Target, the large ribosomal subunit protein uL24 from Fokinia: MAARVVKGDEVIVISGKYKGKIGKVLAVLASECEVVVAGVNIRSKKQKANAGGYQNIEFPLPLSKVMHIDPSDRKPCRIGFKVSDGKKIRYSKRSGVDIQSPEYIKSTSIEKA

Starting minibinder, 77 residues: GDEEEEFERRVERLLRAFREWARREGEYDFPGDEETGRQLGYIFFYRLIRRYPDASEEEYFEGVVKKMKEYAREQRQ

Folding the sequences together gives this model.
Amino acid sequence: MAARVVKGDEVIVISGKYKGKIGKVLAVLASECEVVVAGVNIRSKKQKANAGGYQNIEFPLPLSKVMHIDPSDRKPCRIGFKVSDGKKIRYSKRSGVDIQSPEYIKSTSIEKA
Amino acid sequence: GDEEEEFERRVERLLRAFREWARREGEYDFPGDEETGRQLGYIFFYRLIRRYPDASEEEYFEGVVKKMKEYAREQRQ
């Protein structure tokens, strides 16, 4: 099955504590039905050594709490799938505009040596 | 609080021991880019220890390996 949300997608949180936050997907935990979104659900981690700062770690959110951003008007949208040039492509059901896939990530995973 | 900081130090200690164990055994490396792999390792240990506070170190290591392998398989699709 084609994944609805992939690493590199831009999403908006549509419910809960972080409603309205926008960020790029850092990781998808498909078996857990969760997503890690940059800048969202940050839990601080103290550095141990002489550094006085904190490391921030984004913790996962349920996939049900995020939606894609429509490229045309930047509002939350549902996506559909279609085949174009032999490739499965995602598009916004809101505007019909294609949702770009992060090609550099997909190429690395699919290409053989 | 102080209790949360102590818990986070425990997570960090187990993650450090896991990295040494995994390198020695040659069984698993973190998937994807290095920064993402480190973040996921922390998250997986954090959650396993929260859910199973009395598990053995070996049980935590096996659990994290399982989660990392699941993630890696998902990336190859």

The site has two main parts. In one, the target's strand residues Ala27 and Leu29 lead into a short helix, Ala30 to Glu32, and face the binder's Phe44, Tyr71 and Glu74. In the other, a target loop presents nonpolar Ile57, Phe59 and Pro60 to the binder's Tyr42, Ile43, Tyr46 and Arg47. Charged target residues, including Lys7, Glu34, Lys45 and Glu58, lie around these patches.

All structures and rankings here are computed, and none is an experimental measurement. Each variant is built on the template, the best design so far.

## Variant 1: Tyr42Gly/Glu74Trp

Tyr42, in binder helix 2, lies against target Lys45, Ile57 and Phe59. Glu74, in helix 3, hydrogen-bonds to the target backbone at Ala30 and Ser31. The variant ranks worse, and no reliable complex is predicted. Glycine removes the ring and tryptophan removes the carboxylate acceptor, so either substitution could be responsible.

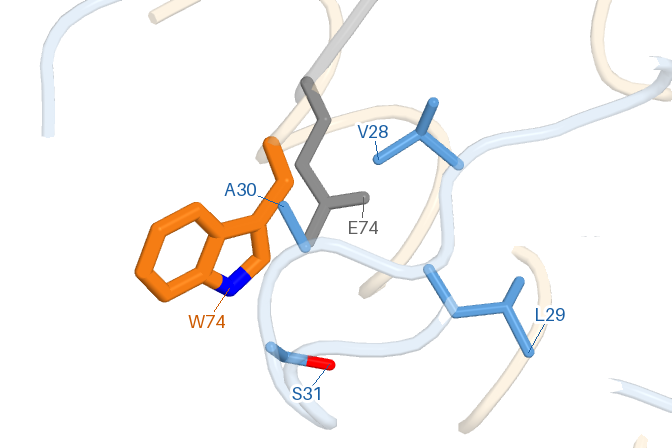
Glu74Trp beside target Val28 to Ser31, with the old side chain gray, the new one orange and target residues blue. Each close-up shows one of several predicted models, with close polar atoms joined by dashes; the discussion ignores those that don't recur across predictions.

## Variant 2: Arg38Leu/Gln39Lys

In helix 2, Arg38 has no lasting target contact, while Gln39 grazes target Leu26, Asn56 and Glu58. This pair ranks better and becomes the template. Lys39 rests on target Ile57 and forms a salt bridge with Glu58, and the binder shifts, bringing its Leu40 onto target Ala27. The new charge pair is the likeliest cause, though Leu38 may contribute.

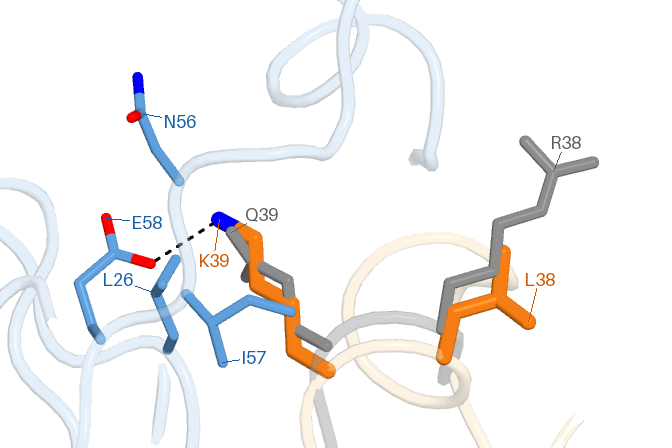
Gln39Lys and Arg38Leu with target Leu26, Asn56, Ile57 and Glu58.

## Variant 3: Glu34Arg/Phe44Glu

The binder's Glu34, in helix 2, has no regular partner on the target, and Phe44 covers target Leu29. The result ranks lower. Neither new residue holds a contact, and as the binder moves, its Tyr71 leaves target Ala27. A carboxylate is probably a poor replacement for a ring beside leucine.

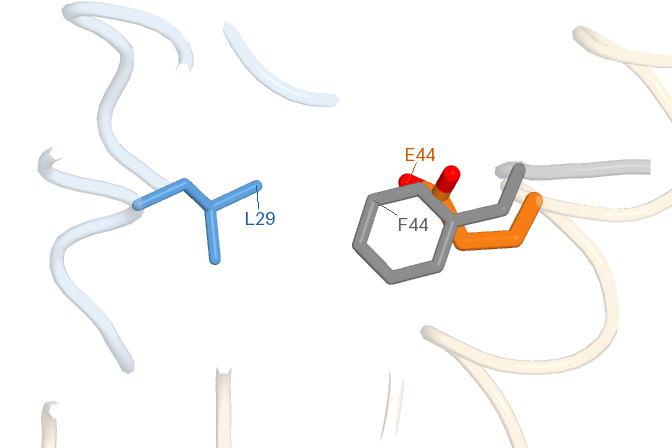
Phe44Glu next to target Leu29.

## Variant 4: Leu40Trp/Phe44Met

Leu40 and Phe44, one helical turn apart, touch target Ala27 and Leu29 respectively. The variant ranks far worse, and its placement on the target is uncertain. Tryptophan may be too bulky here, and flexible methionine may cover the leucine less well than a flat ring.

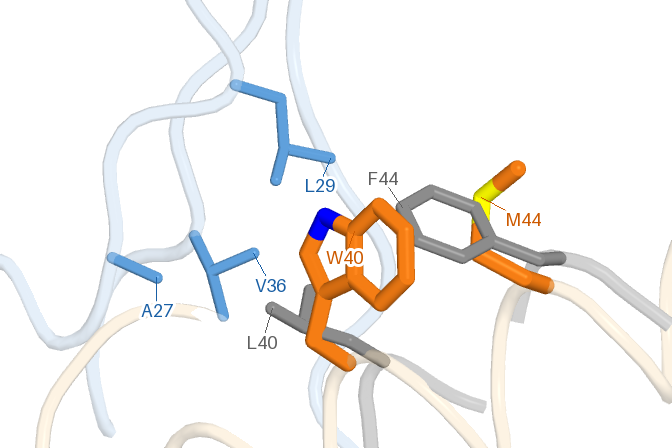
Leu40Trp and Phe44Met with target Ala27, Leu29 and Val36.

## Variant 5: Tyr46His/Lys67Leu

Tyr46 in helix 2 leans on target Phe59, and Lys67 in helix 3 pairs with target Glu32. Together the substitutions rank far lower. His46 still reaches Phe59, but the salt bridge disappears and binder Glu70 loses target Ser31. The smaller ring or the loosened helix 3 contacts may explain the drop.

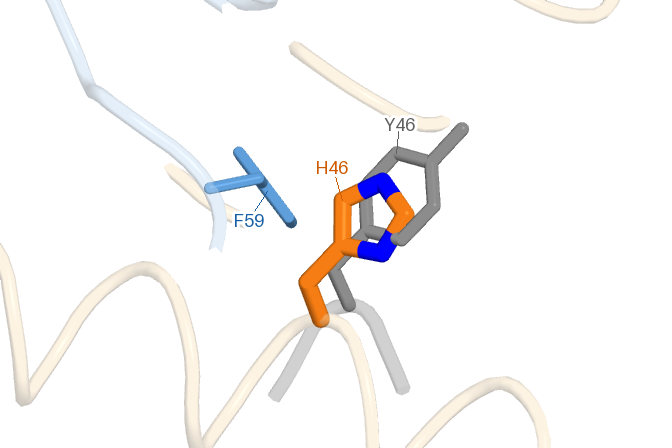
Tyr46His beside target Phe59.

## Variant 6: Glu35Lys/Tyr71Arg

Glu35 in helix 2 makes no persistent contact, whereas Tyr71 in helix 3 lies over target Ala27 and Leu29. The design ranks far worse, with no dependable binding arrangement. Trading an aromatic ring for a charge on a nonpolar patch is the more plausible cause.

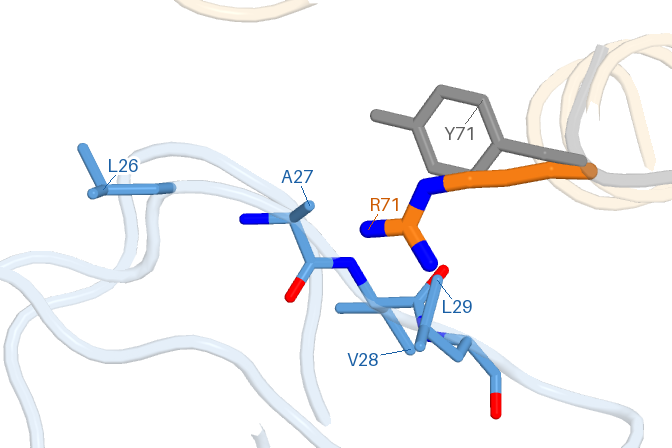
Tyr71Arg, laid onto the template's pose, with target Leu26 to Leu29.

## Variant 7: Glu70Arg/Gln75Glu

In helix 3, Glu70 hydrogen-bonds to target Ser31 but sits near the like charge of target Glu32. Gln75 brushes target Val28. The variant ranks higher and is carried forward. Arg70 keeps the Ser31 bond, and Glu75 just reaches target Lys7. Better charge matching probably helps. The binder also shifts and loses the bridge from its Lys67 to Glu32, suggesting that this bridge is dispensable.

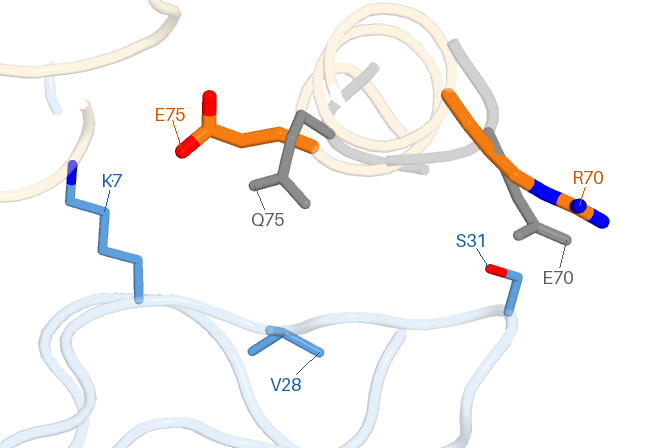
Glu70Arg and Gln75Glu with target Lys7, Val28 and Ser31.

## Variant 8: Tyr42Glu/Arg47Asn

Tyr42 now hydrogen-bonds to target Ser44 while covering Ile57 and Phe59. Arg47, also in helix 2, pairs with target Glu34 and lies along Pro60. Replacing both ranks far lower and leaves no credible docked structure. The likely costs are a charge facing nonpolar residues and a lost salt bridge.

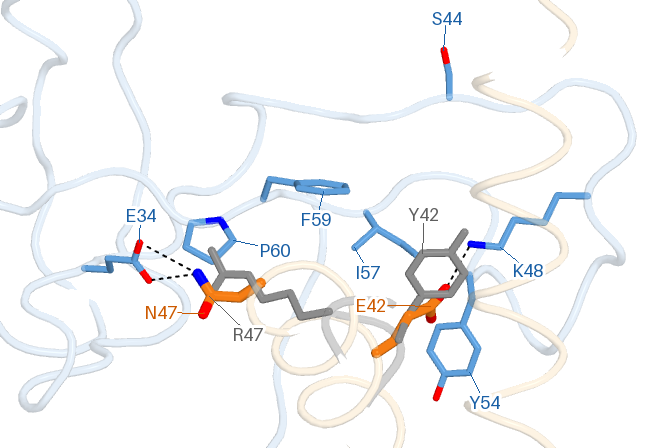
Tyr42Glu and Arg47Asn with target Glu34, Ser44, Ile57, Phe59 and Pro60.

## Variant 9: Arg70His/Glu74Met

Arg70 and Glu74 both hydrogen-bond to target Ser31, and Glu74 also engages the backbone of target Ala30. This variant ranks worse. His70 retains its hydrogen bond, but Met74 only skims Ala30. A carboxylate suits the exposed backbone amides typical of a helix's start, and methionine probably cannot fill that role.

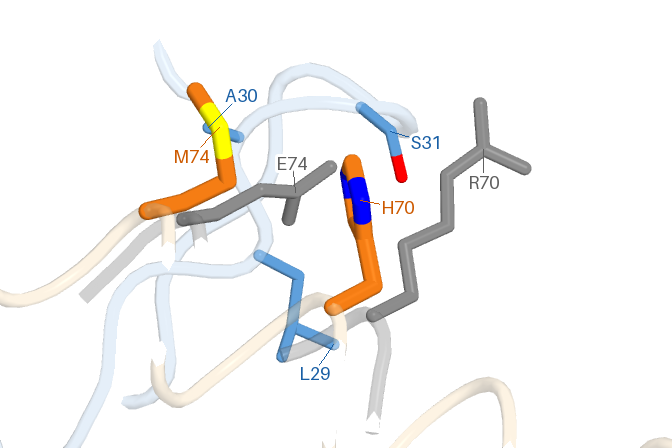
Glu74Met and Arg70His with target Leu29, Ala30 and Ser31.

## Variant 10: Glu8Asp/Ile43Val/Arg47Lys/Glu74Asp

Glu8, in helix 1, grazes target Ser44. Ile43 touches target Ile57, Phe59 and Pro60, Arg47 meets target Glu34 and Pro60, and Glu74 holds target Ala30 and Ser31. The combination ranks far worse. Val43 loses Ile57, Lys47 loses Pro60, and Asp74 loses the backbone bond to Ala30. Several small losses of reach seem to add up, outweighing new salt bridges from helix 1 to target Arg43 and Lys45.

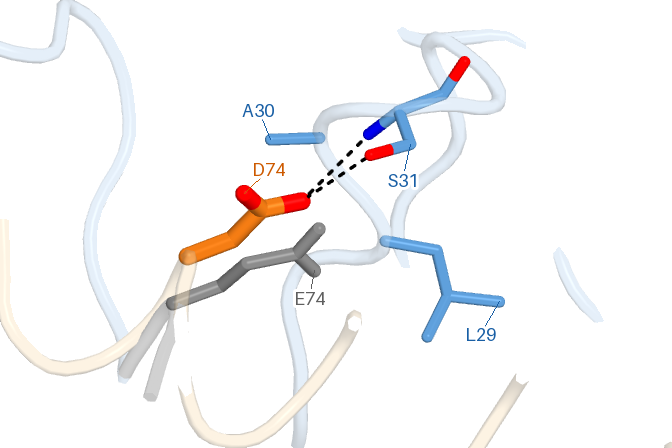
Glu74Asp beside target Leu29, Ala30 and Ser31.

## Variant 11: Glu8Asn/Tyr42Leu

Glu8 has only a glancing contact with target Ser44, while Tyr42 spans target Ser44, Ile57 and Phe59. The pair ranks far lower. In a shifted pose, Asn8 brushes target Tyr54, and Leu42 meets Tyr54 and Ile57 but gives up Phe59 and the Ser44 hydrogen bond. Nonpolar character alone appears insufficient at position 42.

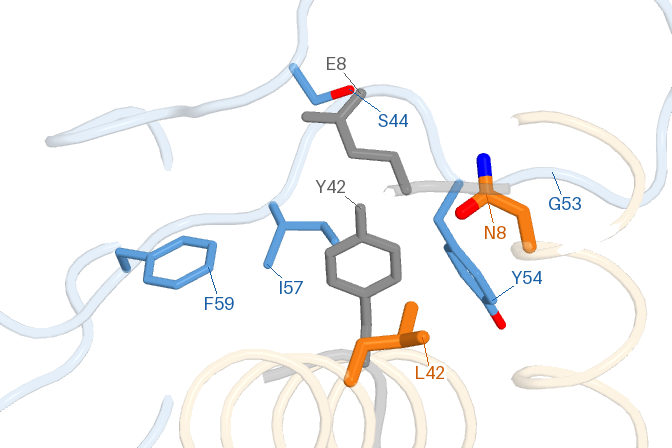
Tyr42Leu and Glu8Asn with target Ser44, Tyr54, Ile57 and Phe59.

## Variant 12: Phe44Gly/Tyr71His

Phe44 and Tyr71 share target Leu29, and Tyr71 also covers target Ala27 and Val28. The variant ranks worse than the template. His71 keeps Ala27 and bonds to the Val28 backbone, but the binder shifts and neither position touches Leu29. Uncovering that leucine probably costs more than the new bond returns.

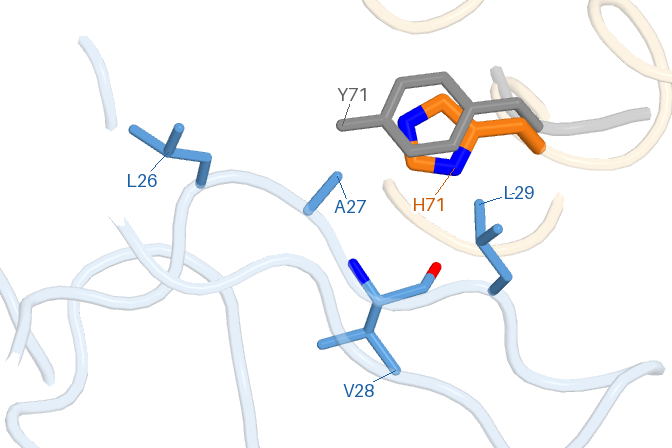
Tyr71His with target Leu26 to Leu29.

## Variant 13: Glu8His/Glu74Leu

Glu8 lies at the edge of target Ser44, and Glu74 is hydrogen-bonded to target Ala30 and Ser31. These substitutions rank lower. His8 merely grazes target Arg43, while Leu74 still sits against Ala30 and Ser31 without the hydrogen bonds. This suggests that position 74 needs polar bonding as well as packing.

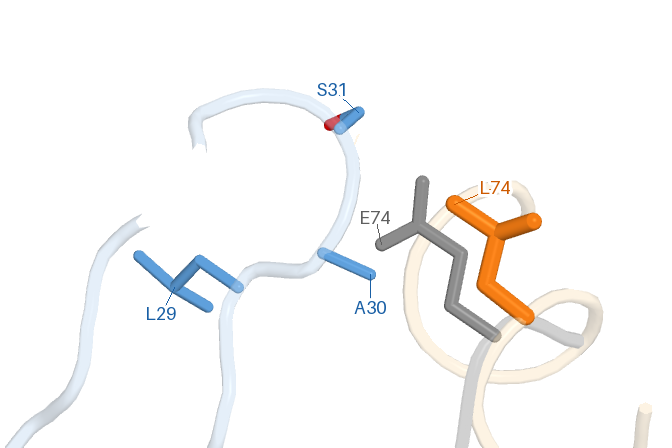
Glu74Leu beside target Leu29, Ala30 and Ser31.

## Variant 14: Glu8Tyr/Glu12Phe/Arg70Thr/Arg73His

Glu12 in helix 1 rests on target Tyr54, and Arg70 bonds to target Ser31. Glu8 and Arg73 lightly touch target Ser44 and Glu111 respectively. The design ranks worse. Phe12 keeps Tyr54, Tyr8 and His73 hold no contact, and Thr70 hardly reaches Ser31. That lost hydrogen bond is one possible cause among the four changes.

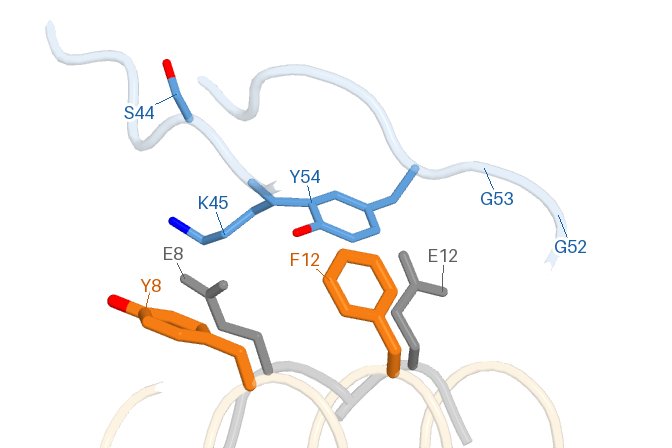
Glu12Phe and Glu8Tyr with target Ser44, Lys45 and Tyr54.

## Variant 15: Lys39Tyr/Glu75Tyr

Lys39 lies on target Ile57 and pairs with Glu58, and Glu75 sits at the fringe of target Lys7. With tyrosine at both, the binder ranks far lower and cannot be placed with confidence. Each substitution removes a charge complementary to the target, and the added bulk may also interfere.

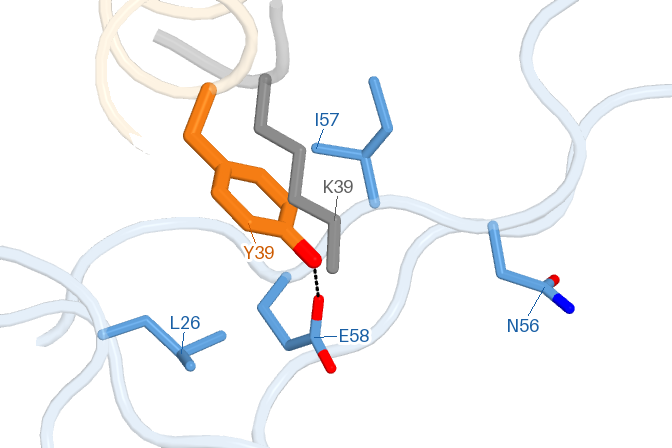
Lys39Tyr with target Leu26, Asn56, Ile57 and Glu58.

## Variant 16: Glu12Asp/Asp29Arg/Phe30Glu/Thr36Ile

Glu12 contacts target Tyr54, and binder loop residues Asp29 and Phe30 skim target Ile110. Thr36, in helix 2, grazes target Lys7, Leu26 and Ala27. This set ranks better and becomes the template. Asp12 forms a salt bridge with target Lys45, and Ile36 and Lys39 both settle on target Leu26. Arg29 stays marginal and Glu30 has no stable contact, so the added packing and charge pair are the likelier contributors.

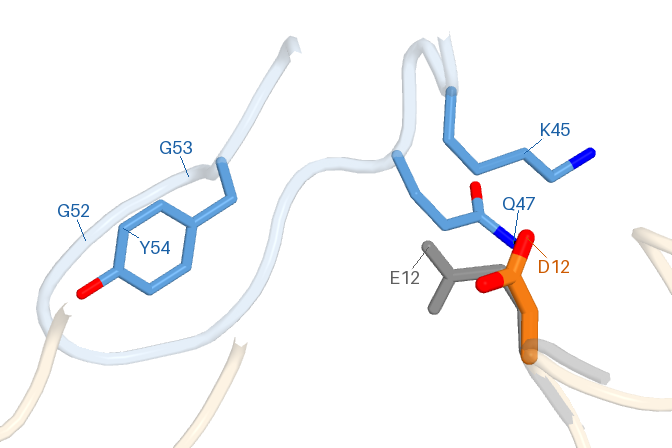
Glu12Asp with target Lys45, Gln47 and Tyr54.

## Variant 17: Arg29Gln/Ile43Ala/Lys69Arg/Glu74Asp

Arg29 brushes target Ile110 and Glu111, and Lys69 in helix 3 has no regular contact. Ile43 sits among target Ile57, Phe59 and Pro60, while Glu74 bonds to target Ala30 and Ser31. The variant ranks far worse and yields no trustworthy complex. As in variant 10, positions 43 and 74 are shortened together, plausibly loosening both parts of the interface.

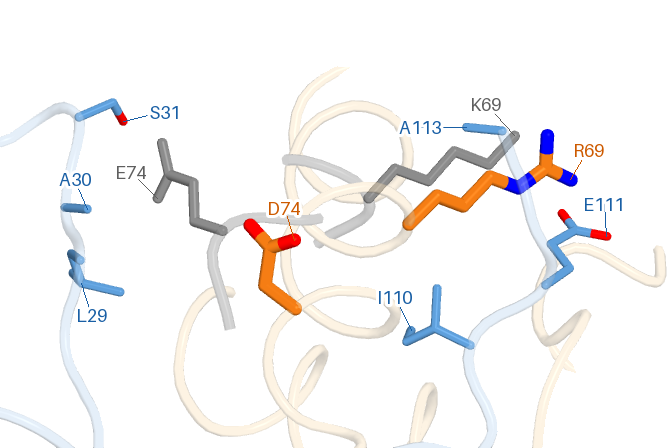
Glu74Asp and Lys69Arg, laid onto the template's pose, with target Ala30, Ser31, Ile110 and Glu111.

## The best design and what the target favors

Variant 16 is the best overall. It carries Glu12Asp/Asp29Arg/Phe30Glu/Thr36Ile/Arg38Leu/Gln39Lys/Glu70Arg/Gln75Glu, ranks far higher than the start, and has a confidently predicted interface.

Its sequence: GDEEEEFERRVDRLLRAFREWARREGEYREPGDEEIGLKLGYIFFYRLIRRYPDASEEEYFEGVVKKMKRYAREERQ

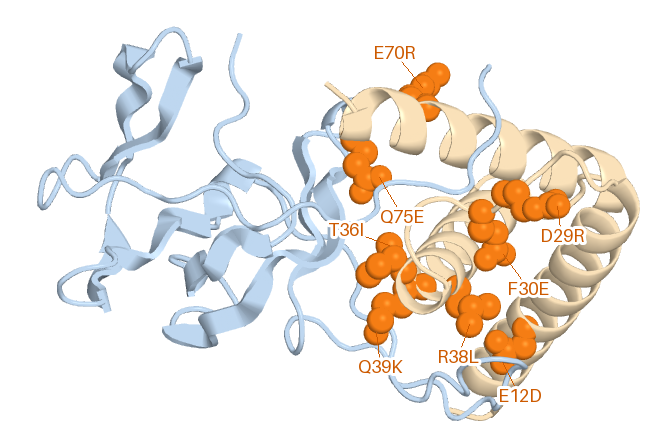
The final complex, with the target pale blue, the binder pale orange and side chains that differ from the start as orange spheres.

The predictions favor a binder that covers both nonpolar patches with large side chains. Binder Tyr42, Ile43 and Tyr46 serve the target loop around Phe59, with Arg47 reaching both target Pro60 and Glu34. Aromatic rings at binder positions 44 and 71 cover target Leu29, and a full-length glutamate at 74 bonds to target Ala30 and Ser31. Because substitutions always come in groups, these individual roles are inferences.

Around that core, the predictions favor complementary charge and a little extra packing: lysine at 39 for target Glu58, aspartate at 12 for target Lys45, glutamate at 75 for target Lys7, and isoleucine at 36 for target Leu26. At 70, arginine is preferred to an acid near target Glu32.

The predictions disfavor shrinking the core side chains, even conservatively, putting charges on the nonpolar patches, or replacing binder Glu74. Large aromatics at binder positions 39 and 40 also look risky, and extra salt bridges at the rim are not expected to make up for lost core contacts.